The binder covered an exposed strand of the Fe-S cluster assembly protein HesB from a Streptosporangiales bacterium, together with the hydrophobic patch beside it and an acidic loop at one end.

Target sequence: MLALTDNAVSVIRQLASTTETPETTGVRIATSDEETLSLALAPEATDGDQVVENQGARVYLAGDAATLLNDRTLDAAVEEDGSVQFFVAPDAPETPQEG

Starting nanobody, numbered sequentially along the chain: QVQLVESGGGLVQPRGSLRLSCAASGFFVIILKRSWYRQAPGKEREMVSTIDILYGTTNYSDSVKGRFTISRDNAKNTVYLHMNSLKPEDTAVYYCNAGSRYDAPWGQGTQVTVSS

The binder's CDR1 ran along that strand, with residues 28, 30 and 32 forming backbone hydrogen bonds to the target's Leu39, Leu37 and Glu35, respectively. CDR2 lay against the target's Leu68, Arg72 and Val88, and CDR3 reached Glu35. All structures and binding outcomes here were estimated by computation, and none was measured. Each step was compared with the baseline, the best design up to that point.

## Step 1: V29T/I31L

Against the starting design, V29T/I31L gave stronger predicted binding and became the baseline. In CDR1, Val29 had packed on the target's Thr36, whereas threonine only grazed Thr36, Leu37, Leu39 and Phe86. Leu31 brushed the target's Glu35, as isoleucine had, and also Thr36. The binder's framework Arg72 lost its salt bridge to the target's Glu94. These contacts did not explain the gain.

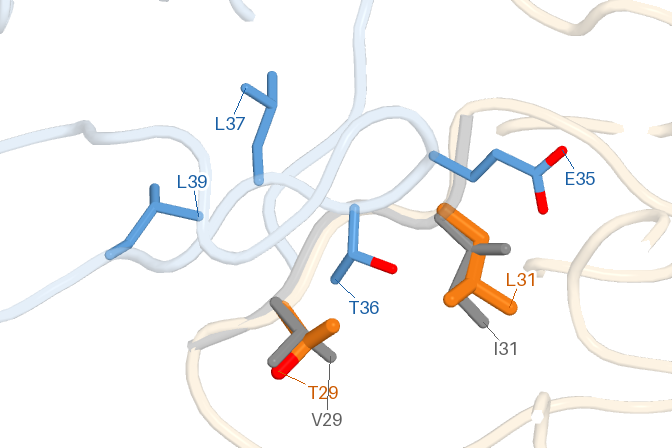
V29T/I31L beside the target's Glu35, Thr36, Leu37 and Leu39, with old side chains gray, new ones orange and target residues blue. Throughout, dashed lines are the polar contacts of just the one model drawn; only those that persist from model to model count as bonds in the text.

## Step 2: L31T/L54Q

After L31T/L54Q, the binder was predicted to hold the target far more loosely than the baseline did, and it could not be placed reliably. In CDR2, Leu54 had packed on the target's Leu68 and Val88, which probably suited polar glutamine poorly. Position 31 also turned polar, so either edit could have been responsible.

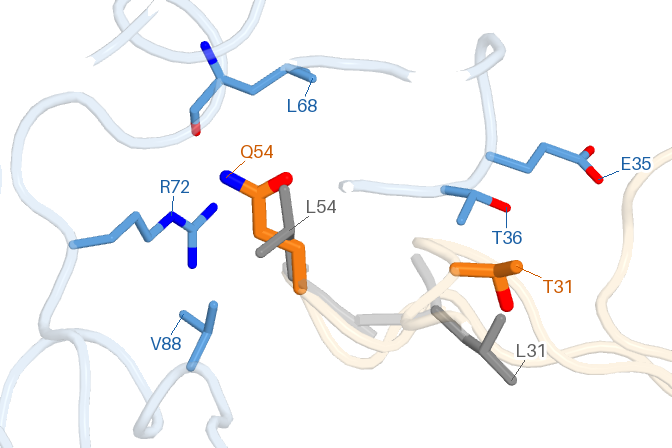
L31T/L54Q overlaid on the baseline pose, near the target's Glu35, Leu68 and Val88.

## Step 3: L31H/L32T

Predicted binding with L31H/L32T worsened sharply, leaving no dependable pose. The binder's Leu32 had packed against the target's Glu35, Thr36 and Leu37. Shorter threonine may have covered that surface less well, although its effect could not be separated from that of His31.

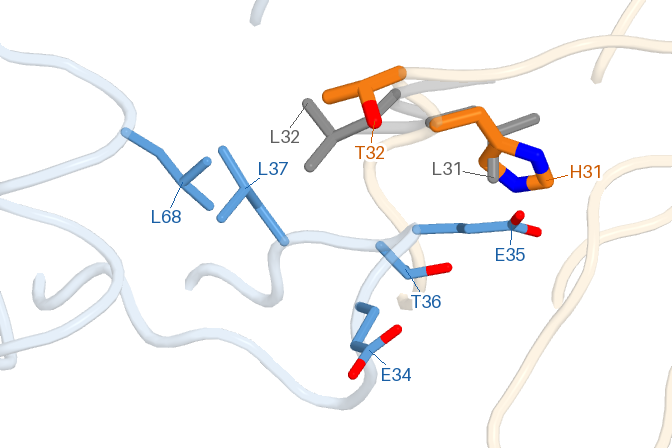
L31H/L32T overlaid on the baseline pose, near the target's Glu35, Thr36 and Leu37.

## Step 4: L54Y/Y55R

Relative to the baseline, L54Y/Y55R made the modelled interaction much weaker and its geometry uncertain. Tyrosine may have been too bulky for Leu54's place against the target's Leu68 and Val88. The binder's Tyr55 had lightly touched the target's Arg72, so arginine there also risked charge repulsion.

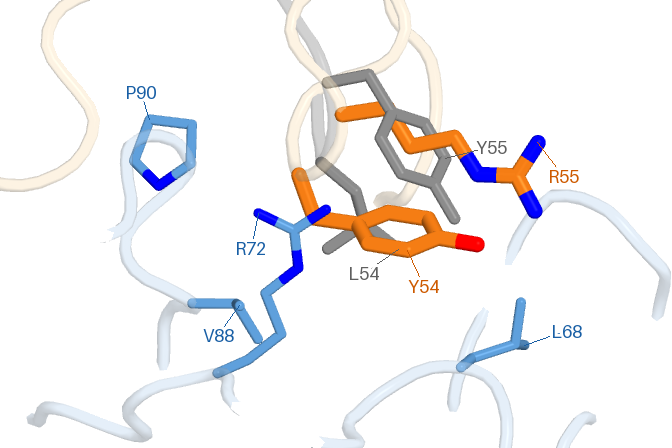
L54Y/Y55R near the target's Leu68, Arg72 and Val88.

## Step 5: I30L/L31N

I30L/L31N came out far weaker than the baseline in predicted binding, with no trustworthy placement. The binder's Ile30 had nestled among the target's Leu37, Leu39, Phe86 and Val88. Leucine is similarly hydrophobic but favors strands less, which might have mattered, as might the polar asparagine next door.

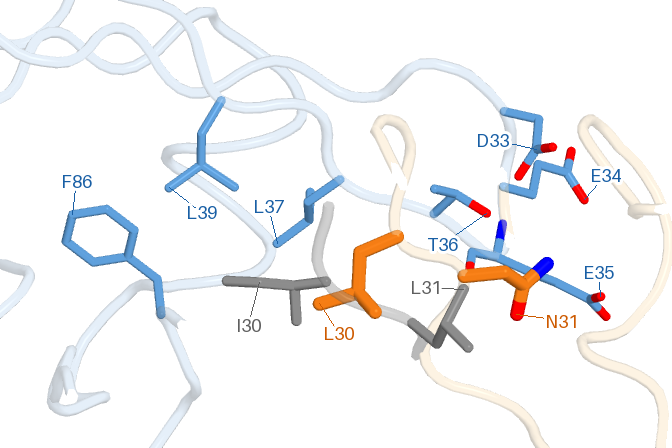
I30L/L31N overlaid on the baseline pose, near the target's Glu35, Leu37, Leu39 and Phe86.

## Step 6: Y102R

After Y102R, the binder was expected to hold on about as tightly as the baseline. Neither side chain at this CDR3 position made lasting contact with the target, which probably explained the indifference. The edit was not kept.

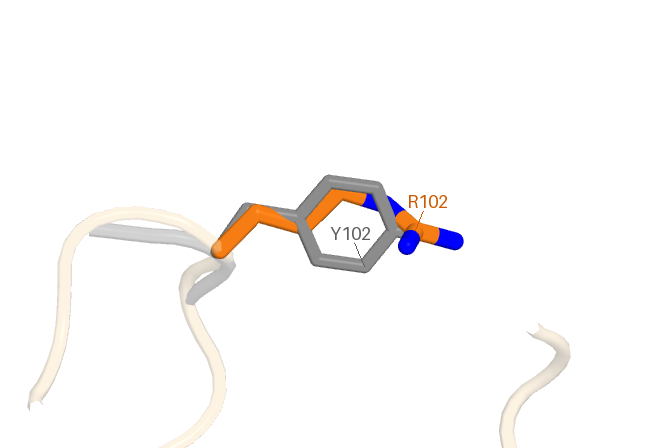
Y102R, with no target residue close enough to draw.

## Step 7: F28I/I30T

Computed binding with F28I/I30T fell steeply, and no reliable pose emerged. The binder's Phe28 had rested on the target's Leu15 and Leu39, next to the patch under Ile30. Both replacements were smaller and threonine added a hydroxyl, so together they probably buried less hydrophobic surface.

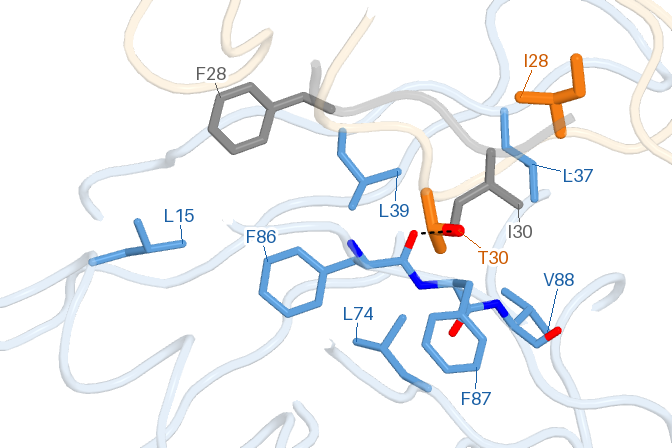
F28I/I30T near the target's Leu15, Leu37, Leu39 and Phe86.

## Step 8: F28M

Relative to the baseline, F28M strengthened the predicted interaction and was carried forward. Met28 kept the backbone hydrogen bond and packing with the target's Leu39, while trading Leu15 for Ala40 and Phe86. A flexible, unbranched hydrophobic chain may have settled along the strand better than a rigid ring.

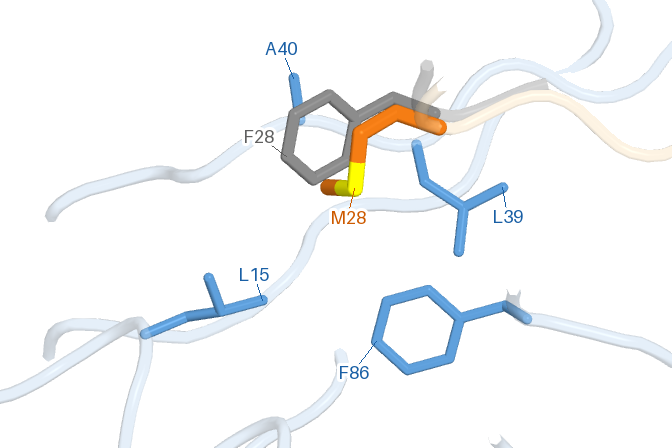
F28M among the target's Leu15, Leu39, Ala40 and Phe86.

## Step 9: G99Y

Set against the new baseline, G99Y was far weaker in predicted binding, and its position on the target was uncertain. Gly99 in CDR3 had just reached the target's Glu35. A large ring could have crowded that glutamate or distorted the binder's loop.

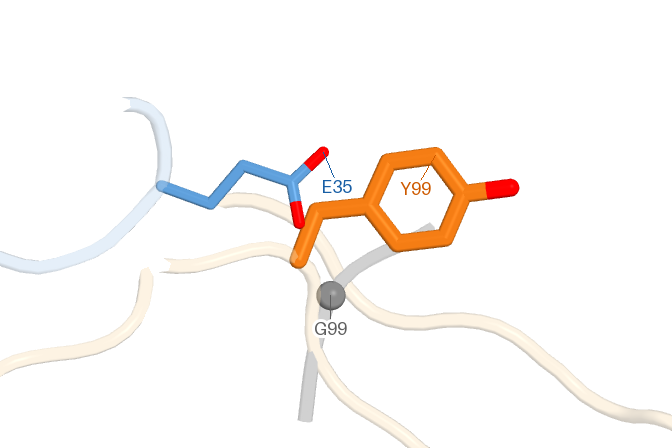
G99Y overlaid on the baseline pose, beside the target's Glu35.

## Step 10: L32R

After L32R, the modelled hold on the target was much looser than the baseline's, without a credible pose. Although the target's Glu35 offered an opposite charge, the binder's Leu32 had also packed on Thr36 and Leu37. This single edit suggested that hydrophobic fit mattered more here than charge pairing.

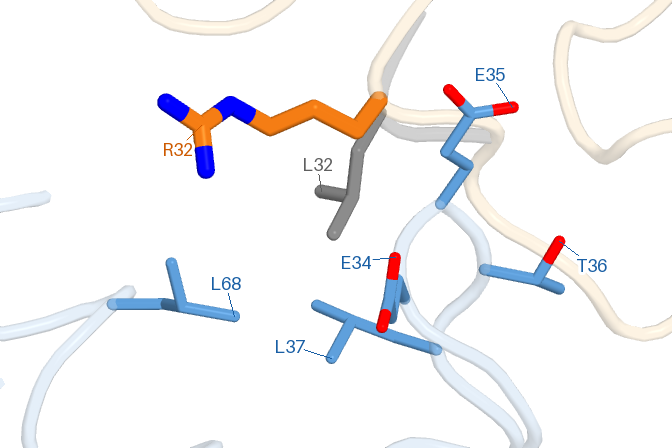
L32R overlaid on the baseline pose, near the target's Glu35, Thr36 and Leu37.

## Step 11: T29L

Predicted binding with T29L deteriorated greatly, and the binder found no well-defined placement. Its Thr29 had only skimmed the target's strand. Threonine and the original valine are both small and beta-branched, so leucine may have crowded the site or loosened CDR1's extended shape.

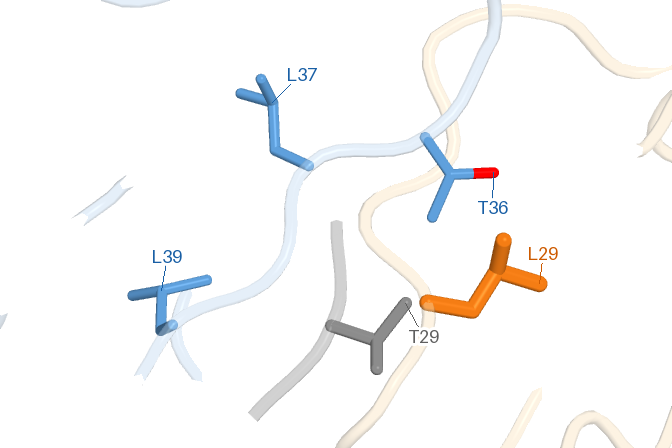
T29L overlaid on the baseline pose, near the target's Thr36, Leu37 and Leu39.

## Step 12: K33R/S100N

Relative to the baseline, K33R/S100N weakened the computed interaction. In CDR1, Arg33 kept lysine's packing on the target's Glu35 and added a salt bridge. In CDR3, Asn100 kept the backbone hydrogen bond to Glu35 but lost the one from serine's hydroxyl. That loss may have outweighed the salt bridge, though neither edit was tested alone.

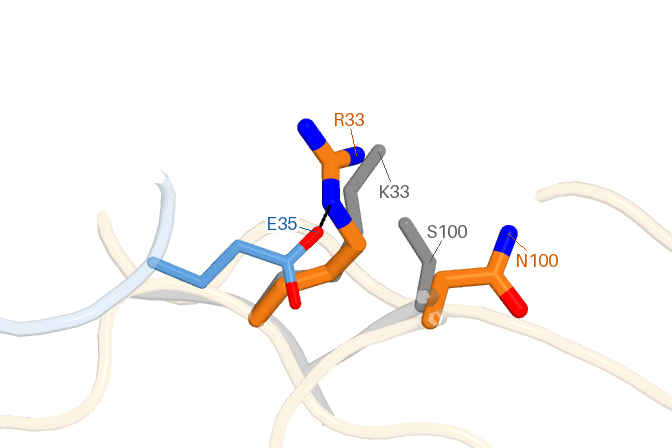
K33R/S100N around the target's Glu35.

## Step 13: L31N

L31N alone gave far weaker predicted binding than the baseline, with no dependable pose. Leu31's faint contacts with the target's Glu35 and Thr36 did not explain so large a loss, and its hydrophobic side chain may instead have supported CDR1's shape. Polar residues here could therefore have accounted for steps 2, 3 and 5, leaving the accompanying edits unresolved.

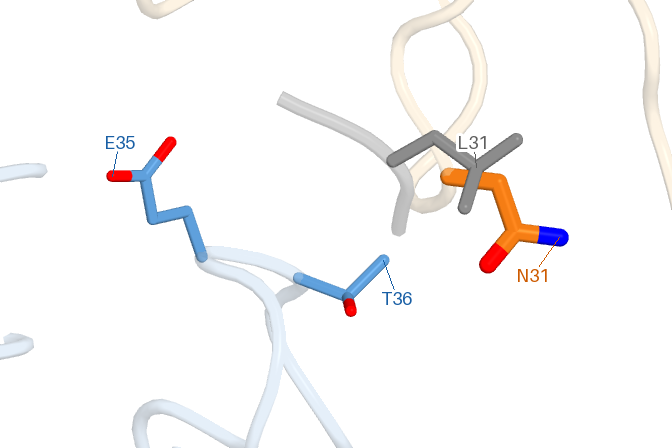
L31N near the target's Glu35 and Thr36.

## Step 14: L32K/L54Y

After L32K/L54Y, the binder was predicted to grip far more loosely than the baseline, and in a different pose. Lys32 left the target's Glu35–Leu37 stretch for Gly82 and Ser83. Tyr54 left the target's Leu68, Arg72 and Val88 for Leu15, Thr18 and Gly82. Replacing both leucines apparently undid the original fit, and the new contacts did not compensate.

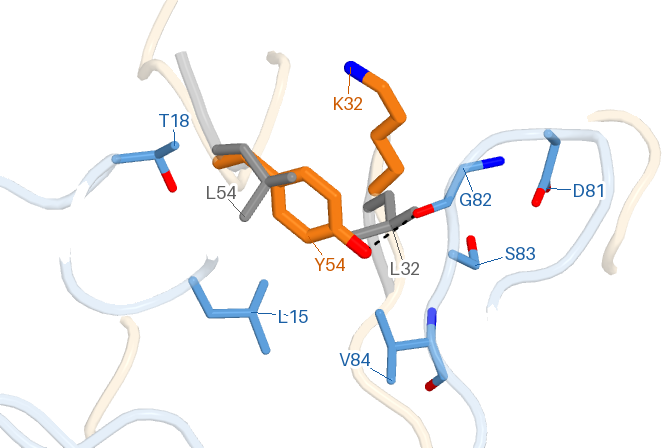
L32K/L54Y near the target's Leu15, Thr18, Gly82 and Ser83, with the earlier binder overlaid on the variant's pose.

## Step 15: F27G/I30H

Expected binding with F27G/I30H worsened drastically, and the pose could not be trusted. In CDR1, Phe27 had made no persistent target contact, while Ile30 had packed on the target's Leu37, Leu39 and Phe86. Polar histidine probably fitted that patch poorly, although glycine could also have made the loop too flexible.

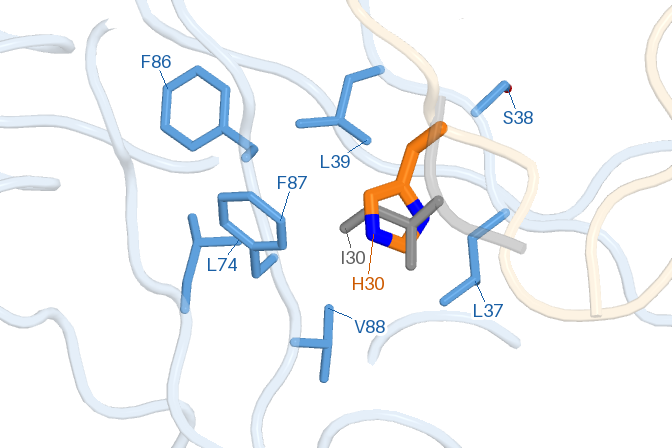
I30H near the target's Leu37, Leu39 and Phe86.

## Step 16: L31H/S100R

Relative to the baseline, L31H/S100R made the predicted interaction far weaker, with no reliable placement. Arginine removed the binder hydroxyl that had bonded to the target's Glu35. However, position 31 again turned polar, so arginine's own effect remained unknown.

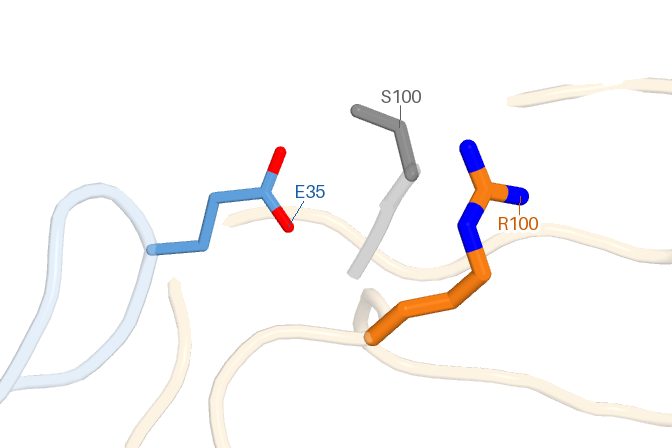
S100R overlaid on the baseline pose, beside the target's Glu35.

## Step 17: Y55D/S100T

Y55D/S100T gave stronger predicted binding than the baseline, and both edits were kept. The binder's Thr100 preserved both hydrogen bonds to the target's Glu35 and added packing against it, plausibly through its extra methyl group. Tyr55 had packed on the target's Arg72, while Asp55 only grazed it but offered a complementary charge. Either edit could have supplied the gain.

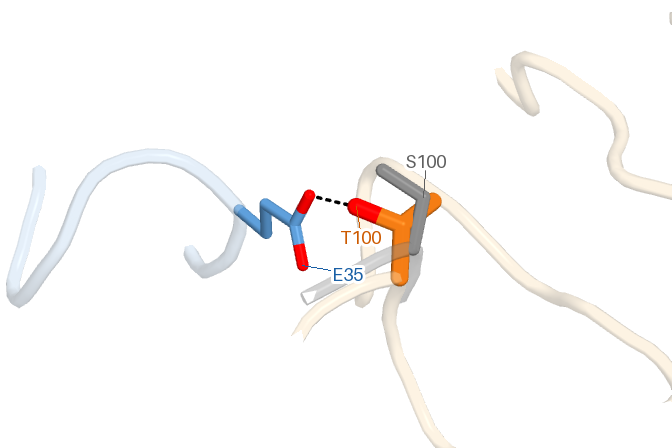
S100T beside the target's Glu35.

## Step 18: L32T/L54I

After L32T/L54I, the binder was predicted to hold on much more loosely than the baseline. Thr32 retained the backbone pairing with the target's Glu35, added a hydrogen bond to it, and exchanged packing on Thr36 for Leu68. Ile54 packed on the target's Arg72 and Val88, but lost Leu68 and the backbone hydrogen bond to Arg72. The binder's Thr29 also gained packing on the target's Thr36. This modest reshuffling did not fully explain the large drop.

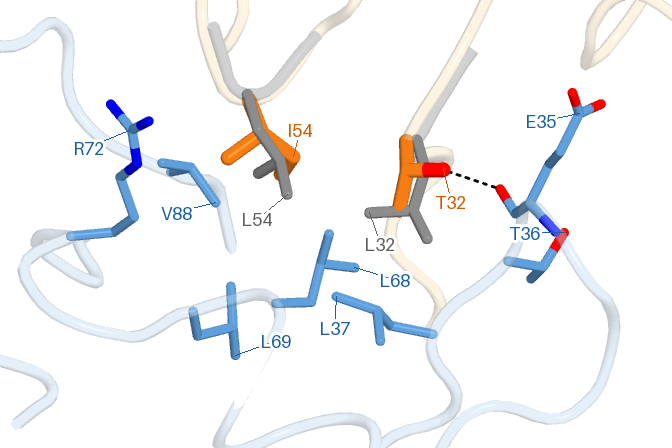
L32T/L54I near the target's Glu35, Thr36, Leu37, Leu68, Arg72 and Val88.

## The resulting design

The best design came from step 17 and carried F28M/V29T/I31L/Y55D/S100T. It had a confidently modelled interface and was predicted to bind far more strongly than the starting nanobody.

Final sequence: QVQLVESGGGLVQPRGSLRLSCAASGFMTILLKRSWYRQAPGKEREMVSTIDILDGTTNYSDSVKGRFTISRDNAKNTVYLHMNSLKPEDTAVYYCNAGTRYDAPWGQGTQVTVSS

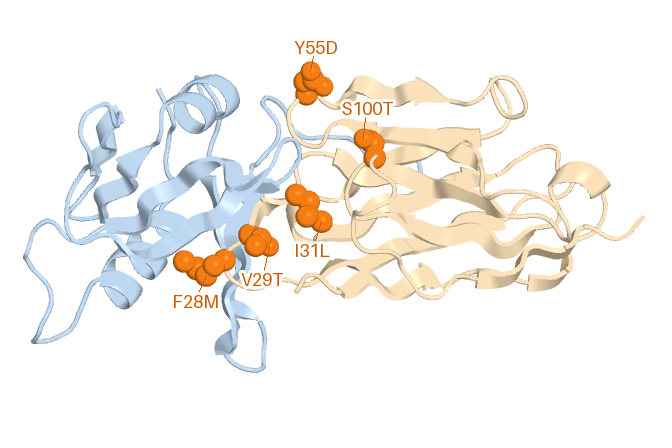
The final complex, with the target pale blue, the binder pale orange and side chains differing from the start as orange spheres.

The predictions favored a CDR1 paired with the target's strand through the backbones of residues 28, 30 and 32, each bearing a hydrophobic side chain. Flexible Met28 and branched Ile30 covered the target's Leu39 and Phe86, and Ile30 and Leu32 covered its Leu37. Between them, a small beta-branched residue was preferred at 29 and a hydrophobic one at 31, despite little direct contact.

At one flank, the binder's Leu54 packed on the target's Leu68 and Val88, while framework Asn74 and Ala75 lay against its Phe87. At the other, the binder's Lys33, Thr100 and Arg101 surrounded the target's Glu35, where the models favored a small hydroxyl-bearing residue at 100.

The predictions argued most directly against extra bulk at binder positions 29 and 99, a polar residue at 31 and positive charge at 32. Every replacement of Ile30 or Leu54 also fared badly, though always alongside another edit.